# Antibody variants against a Pseudomonas DUF6957 protein

The site on this DUF6957 domain-containing protein from Pseudomonas poses a mixed chemical problem. Its helices expose nonpolar side chains, while its loops combine aromatic rings, arginines and open backbone groups. An antibody Fv has to cover the greasy surface without leaving polar atoms buried and unpaired. All structures and outcomes here are computed, and none comes from an experiment.

Target sequence: MDVKELVGQAWDALYSEGTPMPGCQLAEAEAVIEVQRRFPRKPYCLVRQWALIDLECPAAALTLIERSGRRPTVVFAHCIVSDSAHRGPPGNWIRSTFEVSRDDSAGLFESRNTVYVLLGPGTRRTAPLGVVMSIH

Starting Fv: VH: QVQLVQSGAEVKKPGASVKVSCKASGYIYTGSGINWMRQAPGQGLEWMGWINLNNGVTTYADKFQGRVTFTLDTSISTAYMELSRLRSDDTAVYYCARTEGGLPFFQYWGQGTLVTVSS VL: DVVMTQSPLSLPVTLGQPASISCRSSQSDDDLFPEYSRHWYLQKPGQSPQLLIYLGSNRLSGVPDRFSGSGSGTDFTLKISRVEAEDVGVYYCMQALGGRYTFGQGTKLEIK

Predicted complex (target, then binder):
Amino acid sequence: MDVKELVGQAWDALYSEGTPMPGCQLAEAEAVIEVQRRFPRKPYCLVRQWALIDLECPAAALTLIERSGRRPTVVFAHCIVSDSAHRGPPGNWIRSTFEVSRDDSAGLFESRNTVYVLLGPGTRRTAPLGVVMSIH
Amino acid sequence: QVQLVQSGAEVKKPGASVKVSCKASGYIYTGSGINWMRQAPGQGLEWMGWINLNNGVTTYADKFQGRVTFTLDTSISTAYMELSRLRSDDTAVYYCARTEGGLPFFQYWGQGTLVTVSS
Amino acid sequence: DVVMTQSPLSLPVTLGQPASISCRSSQSDDDLFPEYSRHWYLQKPGQSPQLLIYLGSNRLSGVPDRFSGSGSGTDFTLKISRVEAEDVGVYYCMQALGGRYTFGQGTKLEIK
């Protein structure tokens, strides 16, 4: 896949229409209290304009993900609201690593090292593993 | 196609500032950015940071935090890097390079701008 | 902070012979697929750097197939199956991690 084609597929993964999801309906201050209550010793990152991306994986890649105790889903967000670990500036985008657990009713997505609080409405979509993993 | 053209060479004294321009052509995908690198004579490449072409948000490498500022003038498709409180070890060729669509590699590079800092 | 270590730093090679450059990162990705964060550049004498290999193993259009990239974990390798005169220059690996970029020190390839 050449670079131009890859740019197009990355754009589709990040901006195509997906299935609407409600996300976390709490105000930011209350969302911080709730994520700290649920995950008291884990870093958290509040995000807006987010998408859950289910990864289309070759069988070998899916096996590796599942053997690591995770699922082939990541979150991408166009806007960091705040990050307890200060890993990137507010307003920048972020992509998670693979899903450890998820609570859709609370808008919480747990990766290995971070709990993402999915503020307000977002979407869910599918995209190829290689395209999504190329986005850093 | 995409082209990055930088401003000409500069000679500066210690303590001064320098502002290097990088004029881009071609259209911008969301997630595109201008990255700044430098290369001291006989040395390797060093990443200085980047600016998002869509929203102007900046990220600076820790070494340059507090001394470097990236800005945009979208009316003339030009990014700027300003480095202040210059020292002799800031003598280097400064490059701009463009990322596309959130992809983490530099396909398009400017021609480089030599900045010489001497008394 | 990520540190990228290249080996060797100087690589004299006879025309037509293979060359191999290794690159080790001090920090692996949290992901299972570290190749998506590794890239290779060539800076020919007097020129700006140019992209050769992106996302671990993909050759940029126009790059000869004698160039190949591979690796896993923290260790990546660029290979040239038969070195030609136009391959002279400094090779850099780069890691993209967390919106930040780190170059290796460079490997100077010379014909001997």

Numbering runs sequentially along each chain and follows no antibody scheme. Each trial is compared with the reference, the best design so far, beginning with the starting Fv.

## 1. Heavy-chain T30P and F105M, light-chain G98Q

Heavy-chain T30P and F105M with light-chain G98Q improve predicted binding. In CDR-L3, Gly98 has no lasting contact, whereas glutamine hydrogen-bonds to the backbone of target Trp93 and rests against Ile94. Heavy-chain position 30 moves from target Tyr15 to Trp11, and position 105 trades contact with target Val3 for a light touch on Leu6.

Elsewhere, light-chain Gly99 gains a backbone hydrogen bond with target His136, while light-chain Asp30 loses its bond to target Asn113. The new backbone bonds may help, but no substitution can be credited alone. All three carry forward.

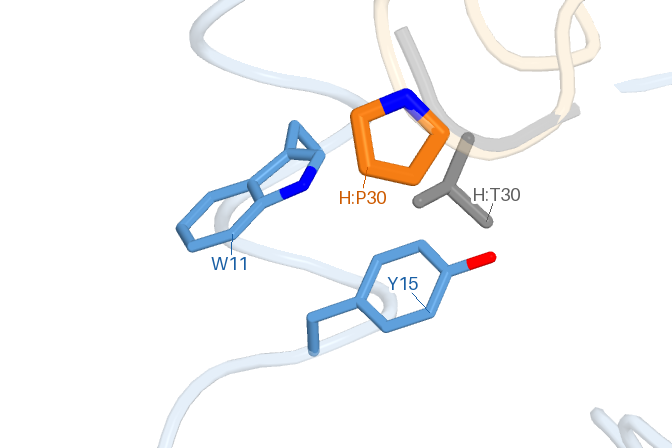
Heavy-chain T30P, with the old side chain gray, the new one orange, and target Trp11 and Tyr15 blue. In every panel, a dashed line is a polar contact in that particular model; the text counts only contacts that most of the models share.

## 2. Heavy-chain Y29V, light-chain Q98Y

With heavy-chain Y29V and light-chain Q98Y, predicted binding is essentially unchanged. In CDR-H1, Tyr29 only grazes target Lys4, while valine settles against Val7. The light-chain tyrosine gives up glutamine's hold on target Trp93 and Ile94. A gain may offset a loss, and the reference stays.

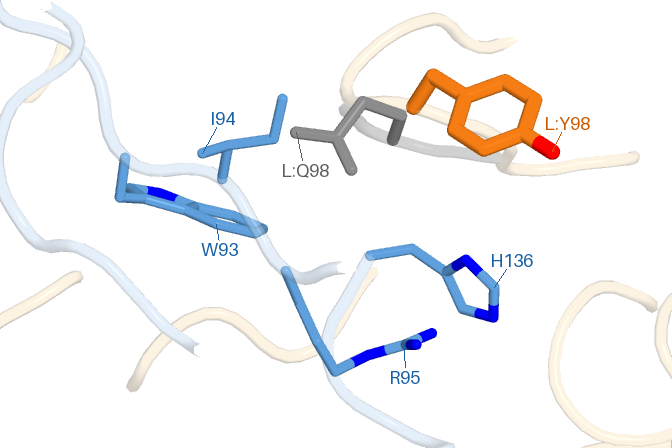
Light-chain Q98Y beside target Trp93, Ile94, Arg95 and His136.

## 3. Heavy-chain N52S, light-chain D31T

Pairing heavy-chain N52S with light-chain D31T is computed to be unfavorable. The shorter serine in CDR-H2 loses asparagine's faint contact with target Trp93. In CDR-L1, Asp31 brushes target Phe98, whereas threonine lies against Met133. The contacts do not explain the decline, although removing a negative charge near the target's arginines could contribute. Neither substitution is kept.

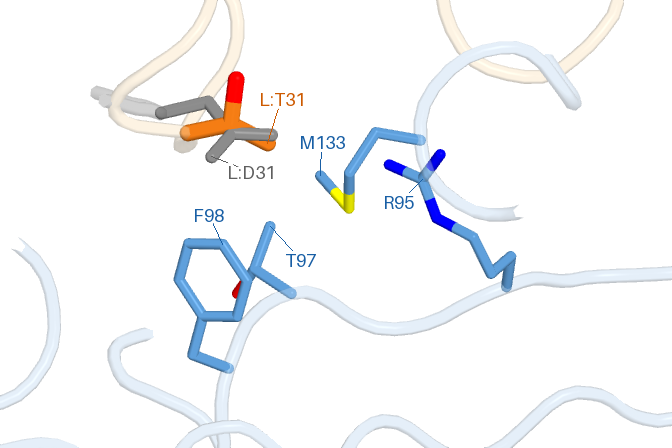
Light-chain D31T with target Arg95, Thr97, Phe98 and Met133.

## 4. Light-chain S37L and Y54A

Light-chain S37L and Y54A sharply reduce predicted binding. Framework Tyr54 hydrogen-bonds to the backbone of target Met1 and covers Val3, and alanine does neither. Light-chain position 37 exchanges a marginal contact with target His136 for equally faint ones with Met133 and Ser134.

The Fv also shifts, and heavy-chain Leu103 and light-chain Leu55 leave target Ser134. Losing the ring plausibly unseats this edge, though the added leucine may share the blame. The reference stands.

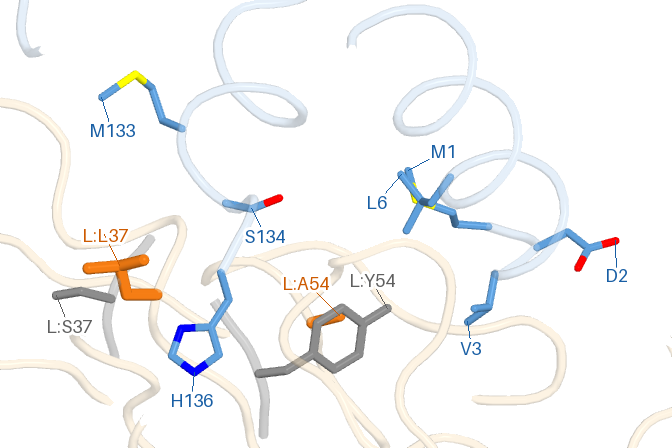
Light-chain Y54A and S37L with target Met1, Val3, Met133, Ser134 and His136.

## 5. Light-chain S37Y, Y54W and Q98F

Together, light-chain S37Y, Y54W and Q98F reduce predicted binding. The new tyrosine meets target His136 more fully than serine does. Tryptophan spreads over target Asp2, Val3 and Leu6 but lacks the bond to Met1, and phenylalanine cannot replace glutamine's bond to target Trp93. Added aromatic bulk apparently fails to repay what it displaces, and the set is dropped.

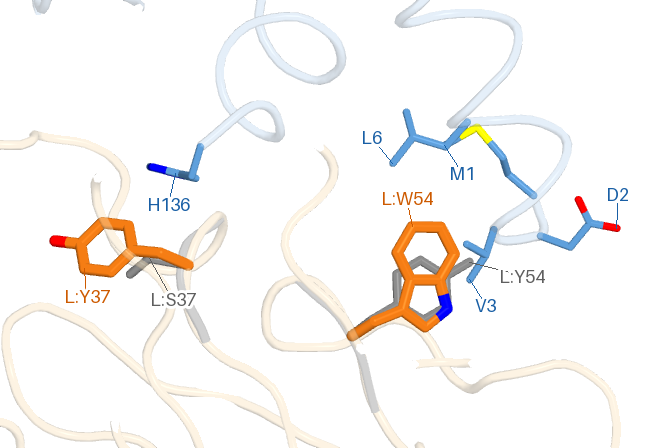
Light-chain Y54W and S37Y near target Met1, Asp2, Val3, Leu6 and His136.

## 6. Heavy-chain Y29F

Heavy-chain Y29F leaves predicted binding about the same. Without its hydroxyl, the ring sits against target Val7 instead of skimming Lys4. Valine reaches that same residue in trial 2, which suggests a tolerant position where this contact adds little. Tyrosine remains.

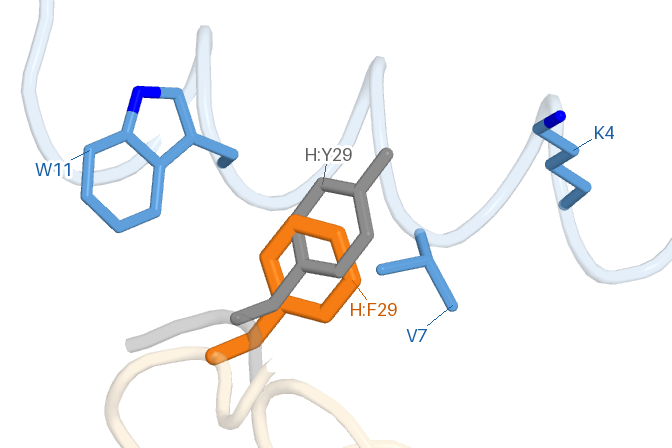
Heavy-chain Y29F alongside target Lys4, Val7 and Trp11.

## 7. Light-chain Y54W

On its own, light-chain Y54W is computed to be neutral. The hydrogen bond to target Met1 again gives way to broader coverage of Asp2, Val3 and Leu6, so a larger ring seems able to compensate. The decline in trial 5 therefore probably involves the other substitutions or their combination with this one. The reference is retained.

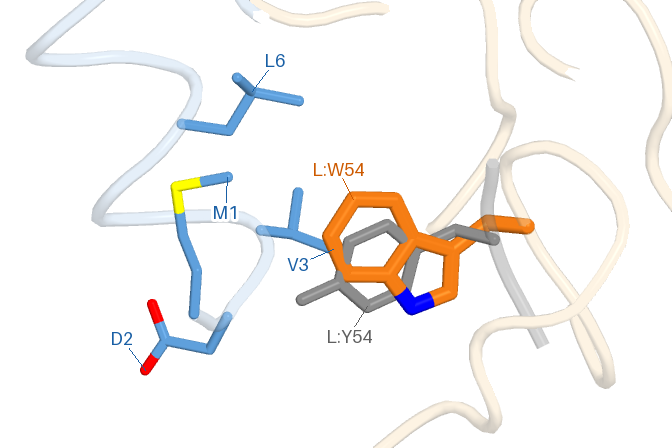
Light-chain Y54W with target Met1, Asp2, Val3 and Leu6.

## 8. Heavy-chain Q107E, light-chain L97S

Heavy-chain Q107E plus light-chain L97S makes no clear difference to predicted binding. Glutamate, similar in shape to glutamine, preserves the CDR-H3 contact with target Val3. In CDR-L3, serine loses only leucine's glancing contact with target His136. Little changes at either position, and neither substitution is adopted.

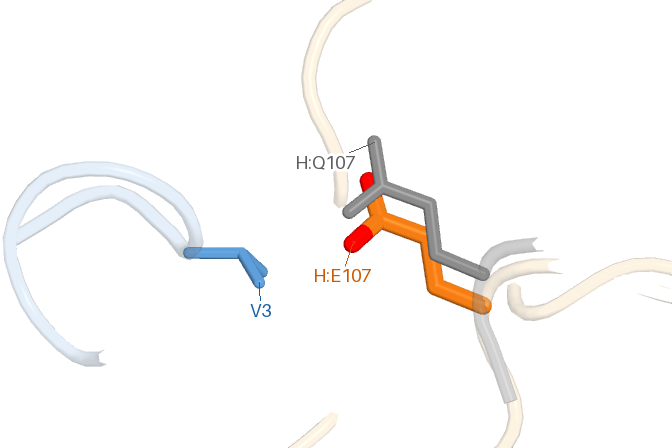
Heavy-chain Q107E next to target Val3.

## 9. Heavy-chain P30T and L103I

Heavy-chain P30T and L103I are computed to be favorable. At the CDR-H3 tip, isoleucine keeps leucine's contacts with target Leu6, Ala10 and Ser134 and exchanges Val7 for Ile135. The restored threonine touches target Trp11 less than proline does, while heavy-chain Trp50 and Met105 settle against target Trp93 and Leu6, respectively.

Branching nearer the backbone may suit this nonpolar surface, but isoleucine's effect is not isolated. Both substitutions enter the reference.

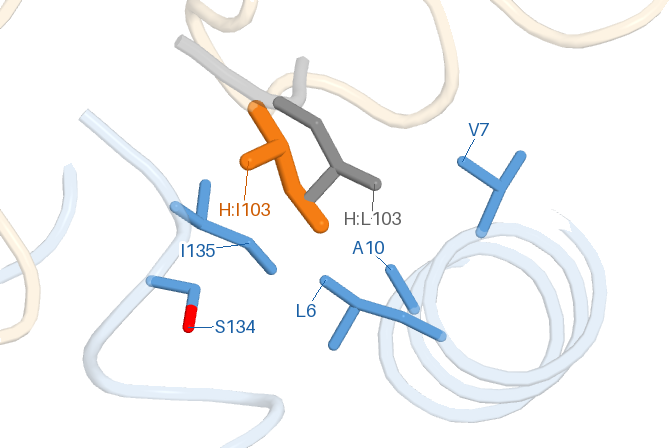
Heavy-chain L103I among target Leu6, Val7, Ala10, Ser134 and Ile135.

## 10. Heavy-chain N55D and I103W, light-chain D31E

With heavy-chain N55D and I103W and light-chain D31E, predicted binding is greatly reduced. Heavy-chain Asn55 hydrogen-bonds to the backbone of target Gly91, a bond that aspartate loses, probably because it lacks a donor. Nearby, heavy-chain Val57 releases target Gly91 and Asn92.

Tryptophan bonds to the backbone of target Leu6 and reaches Val131 but loses Ile135. Light-chain Glu31 forfeits aspartate's contact with target Met133. With losses in several loops, the cause is unresolved, and the reference holds.

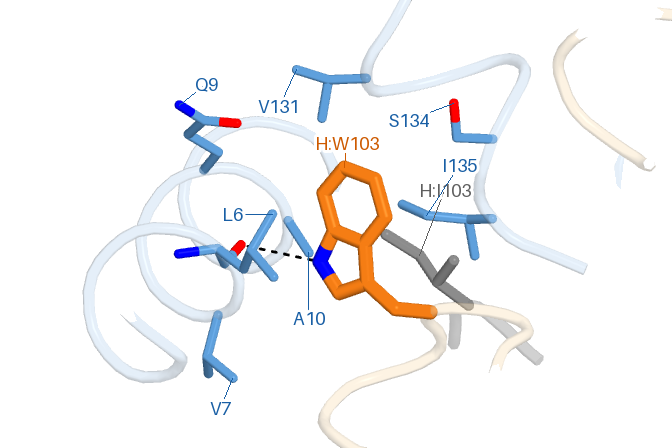
Heavy-chain I103W with target Leu6, Ala10, Val131, Ser134 and Ile135.

## 11. Heavy-chain N52L and T58Y

Heavy-chain N52L and T58Y leave predicted binding roughly level. Leucine drops asparagine's slight contacts with target Asn92 and Trp93. Tyrosine, like threonine, only skirts target Pro89, and it also brushes Asn92. Both CDR-H2 positions look peripheral in this reference, which stays as it is.

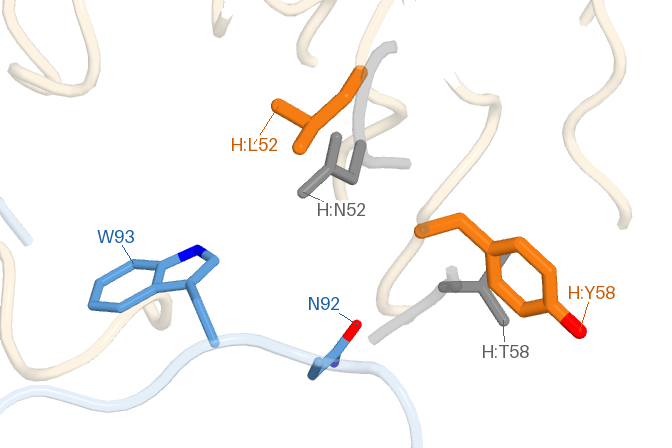
Heavy-chain T58Y and N52L near target Asn92 and Trp93.

## 12. Light-chain Y36N and Y54I

Light-chain Y36N with Y54I is computed to be strongly unfavorable. Asparagine in CDR-L1 retains target Met133 but no longer covers Gly130. Isoleucine touches target Met1, yet loses tyrosine's hydrogen bond there and its contacts with Val3 and Leu6. Light-chain Ala96 also loses its backbone bond to target His136.

As in trial 4, a large decline accompanies removal of the ring at light-chain position 54, though neither trial isolates it. Both tyrosines stay.

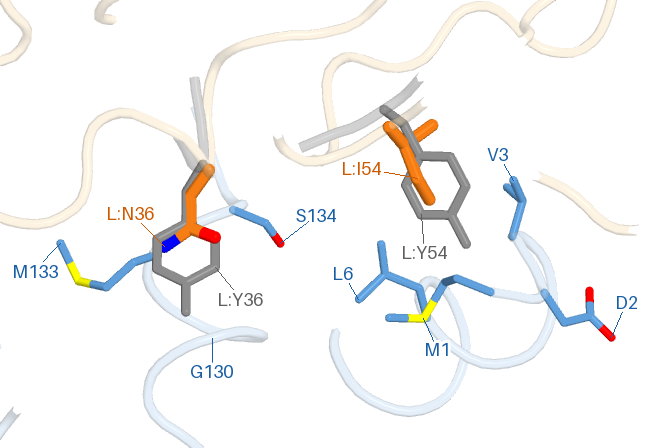
Light-chain Y36N and Y54I with target Met1, Val3, Leu6, Gly130 and Met133.

## 13. Heavy-chain G102F

Heavy-chain G102F improves predicted binding. This CDR-H3 glycine offers only a backbone hydrogen bond with target His136. Phenylalanine preserves it and extends a ring among target Leu14, Tyr15, Phe76, Trp93 and Ile135.

Neighbors adjust: heavy-chain Ile103 moves from target Ala10 to Val7, and heavy-chain Met105 leaves target Leu6. The gain belongs to this substitution alone, most likely because it fills a vacant hydrophobic pocket. It carries forward.

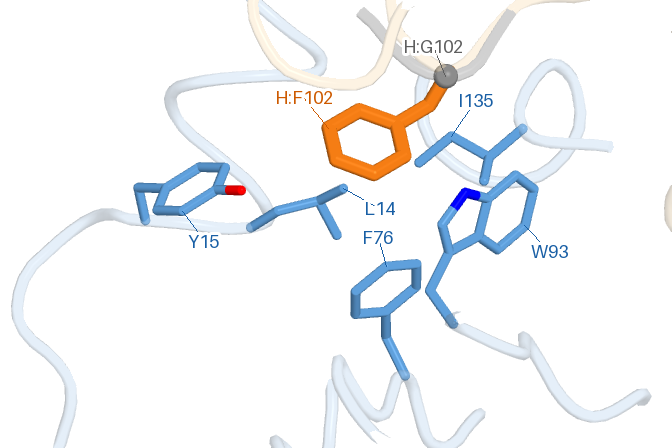
Heavy-chain G102F with target Leu14, Tyr15, Phe76, Trp93 and Ile135.

## 14. Light-chain G99Y

After light-chain G99Y, predicted binding is effectively unchanged. Tyrosine in CDR-L3 lies against target Gly88 and Trp93 and hydrogen-bonds to the latter's backbone. However, the backbone bonds from light-chain Gly99 and Ala96 to target His136 disappear. The exchange appears even, so glycine stays.

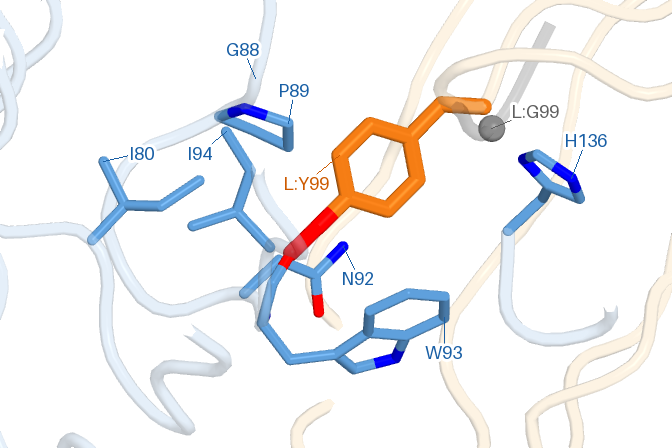
Light-chain G99Y beside target Gly88, Trp93 and His136.

## The resulting design

The best design is the reference from trial 13, with predicted binding greatly improved over the start. It carries heavy-chain G102F, L103I and F105M and light-chain G98Q.

Final Fv: VH: QVQLVQSGAEVKKPGASVKVSCKASGYIYTGSGINWMRQAPGQGLEWMGWINLNNGVTTYADKFQGRVTFTLDTSISTAYMELSRLRSDDTAVYYCARTEGFIPMFQYWGQGTLVTVSS VL: DVVMTQSPLSLPVTLGQPASISCRSSQSDDDLFPEYSRHWYLQKPGQSPQLLIYLGSNRLSGVPDRFSGSGSGTDFTLKISRVEAEDVGVYYCMQALQGRYTFGQGTKLEIK

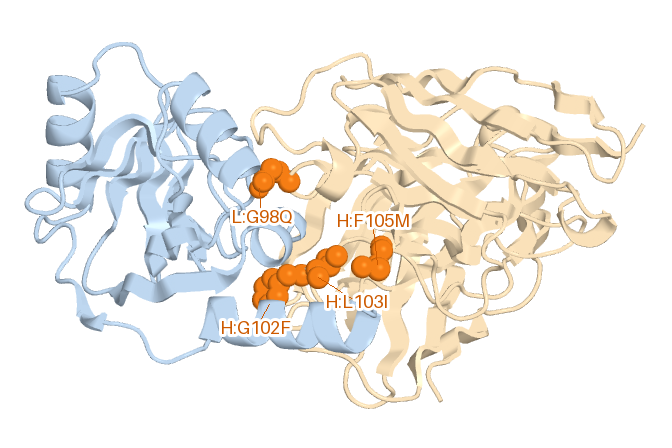
The whole final complex, with the target pale blue, the binder pale orange and side chains that differ from the start as orange spheres.

## What this target wants

The predictions favor a nonpolar CDR-H3 tip. The clearest evidence supports phenylalanine at heavy-chain position 102, in the pocket around target Phe76 and Trp93. Beside it, medium-sized heavy-chain Ile103 fits against target Leu6, Val7 and Ser134. At light-chain position 54, an aromatic ring over target Val3 appears preferred, with tyrosine and tryptophan comparable. Light-chain Leu32, Phe33 and Tyr36 cover further helical surface, though their individual contributions are untested.

Polar partners surround these patches in the favored model. The amides of heavy-chain Asn55 and light-chain Gln98 bond to the target backbone at Gly91 and Arg95, respectively, and the CDR-L3 backbone holds target His136. Acidic light-chain Asp30 pairs with target Arg70 and Arg112, and light-chain Asp31 with target Arg95.

The predictions argue against combinations that strip the rings from light-chain positions 36 and 54, enlarge light-chain Ser37, replace light-chain Asp31, or pair an acid at heavy-chain position 55 with tryptophan at 103. These cautions all rest on grouped substitutions. Extra bulk is favored most clearly where it fills nonpolar space and leaves existing hydrogen bonds intact.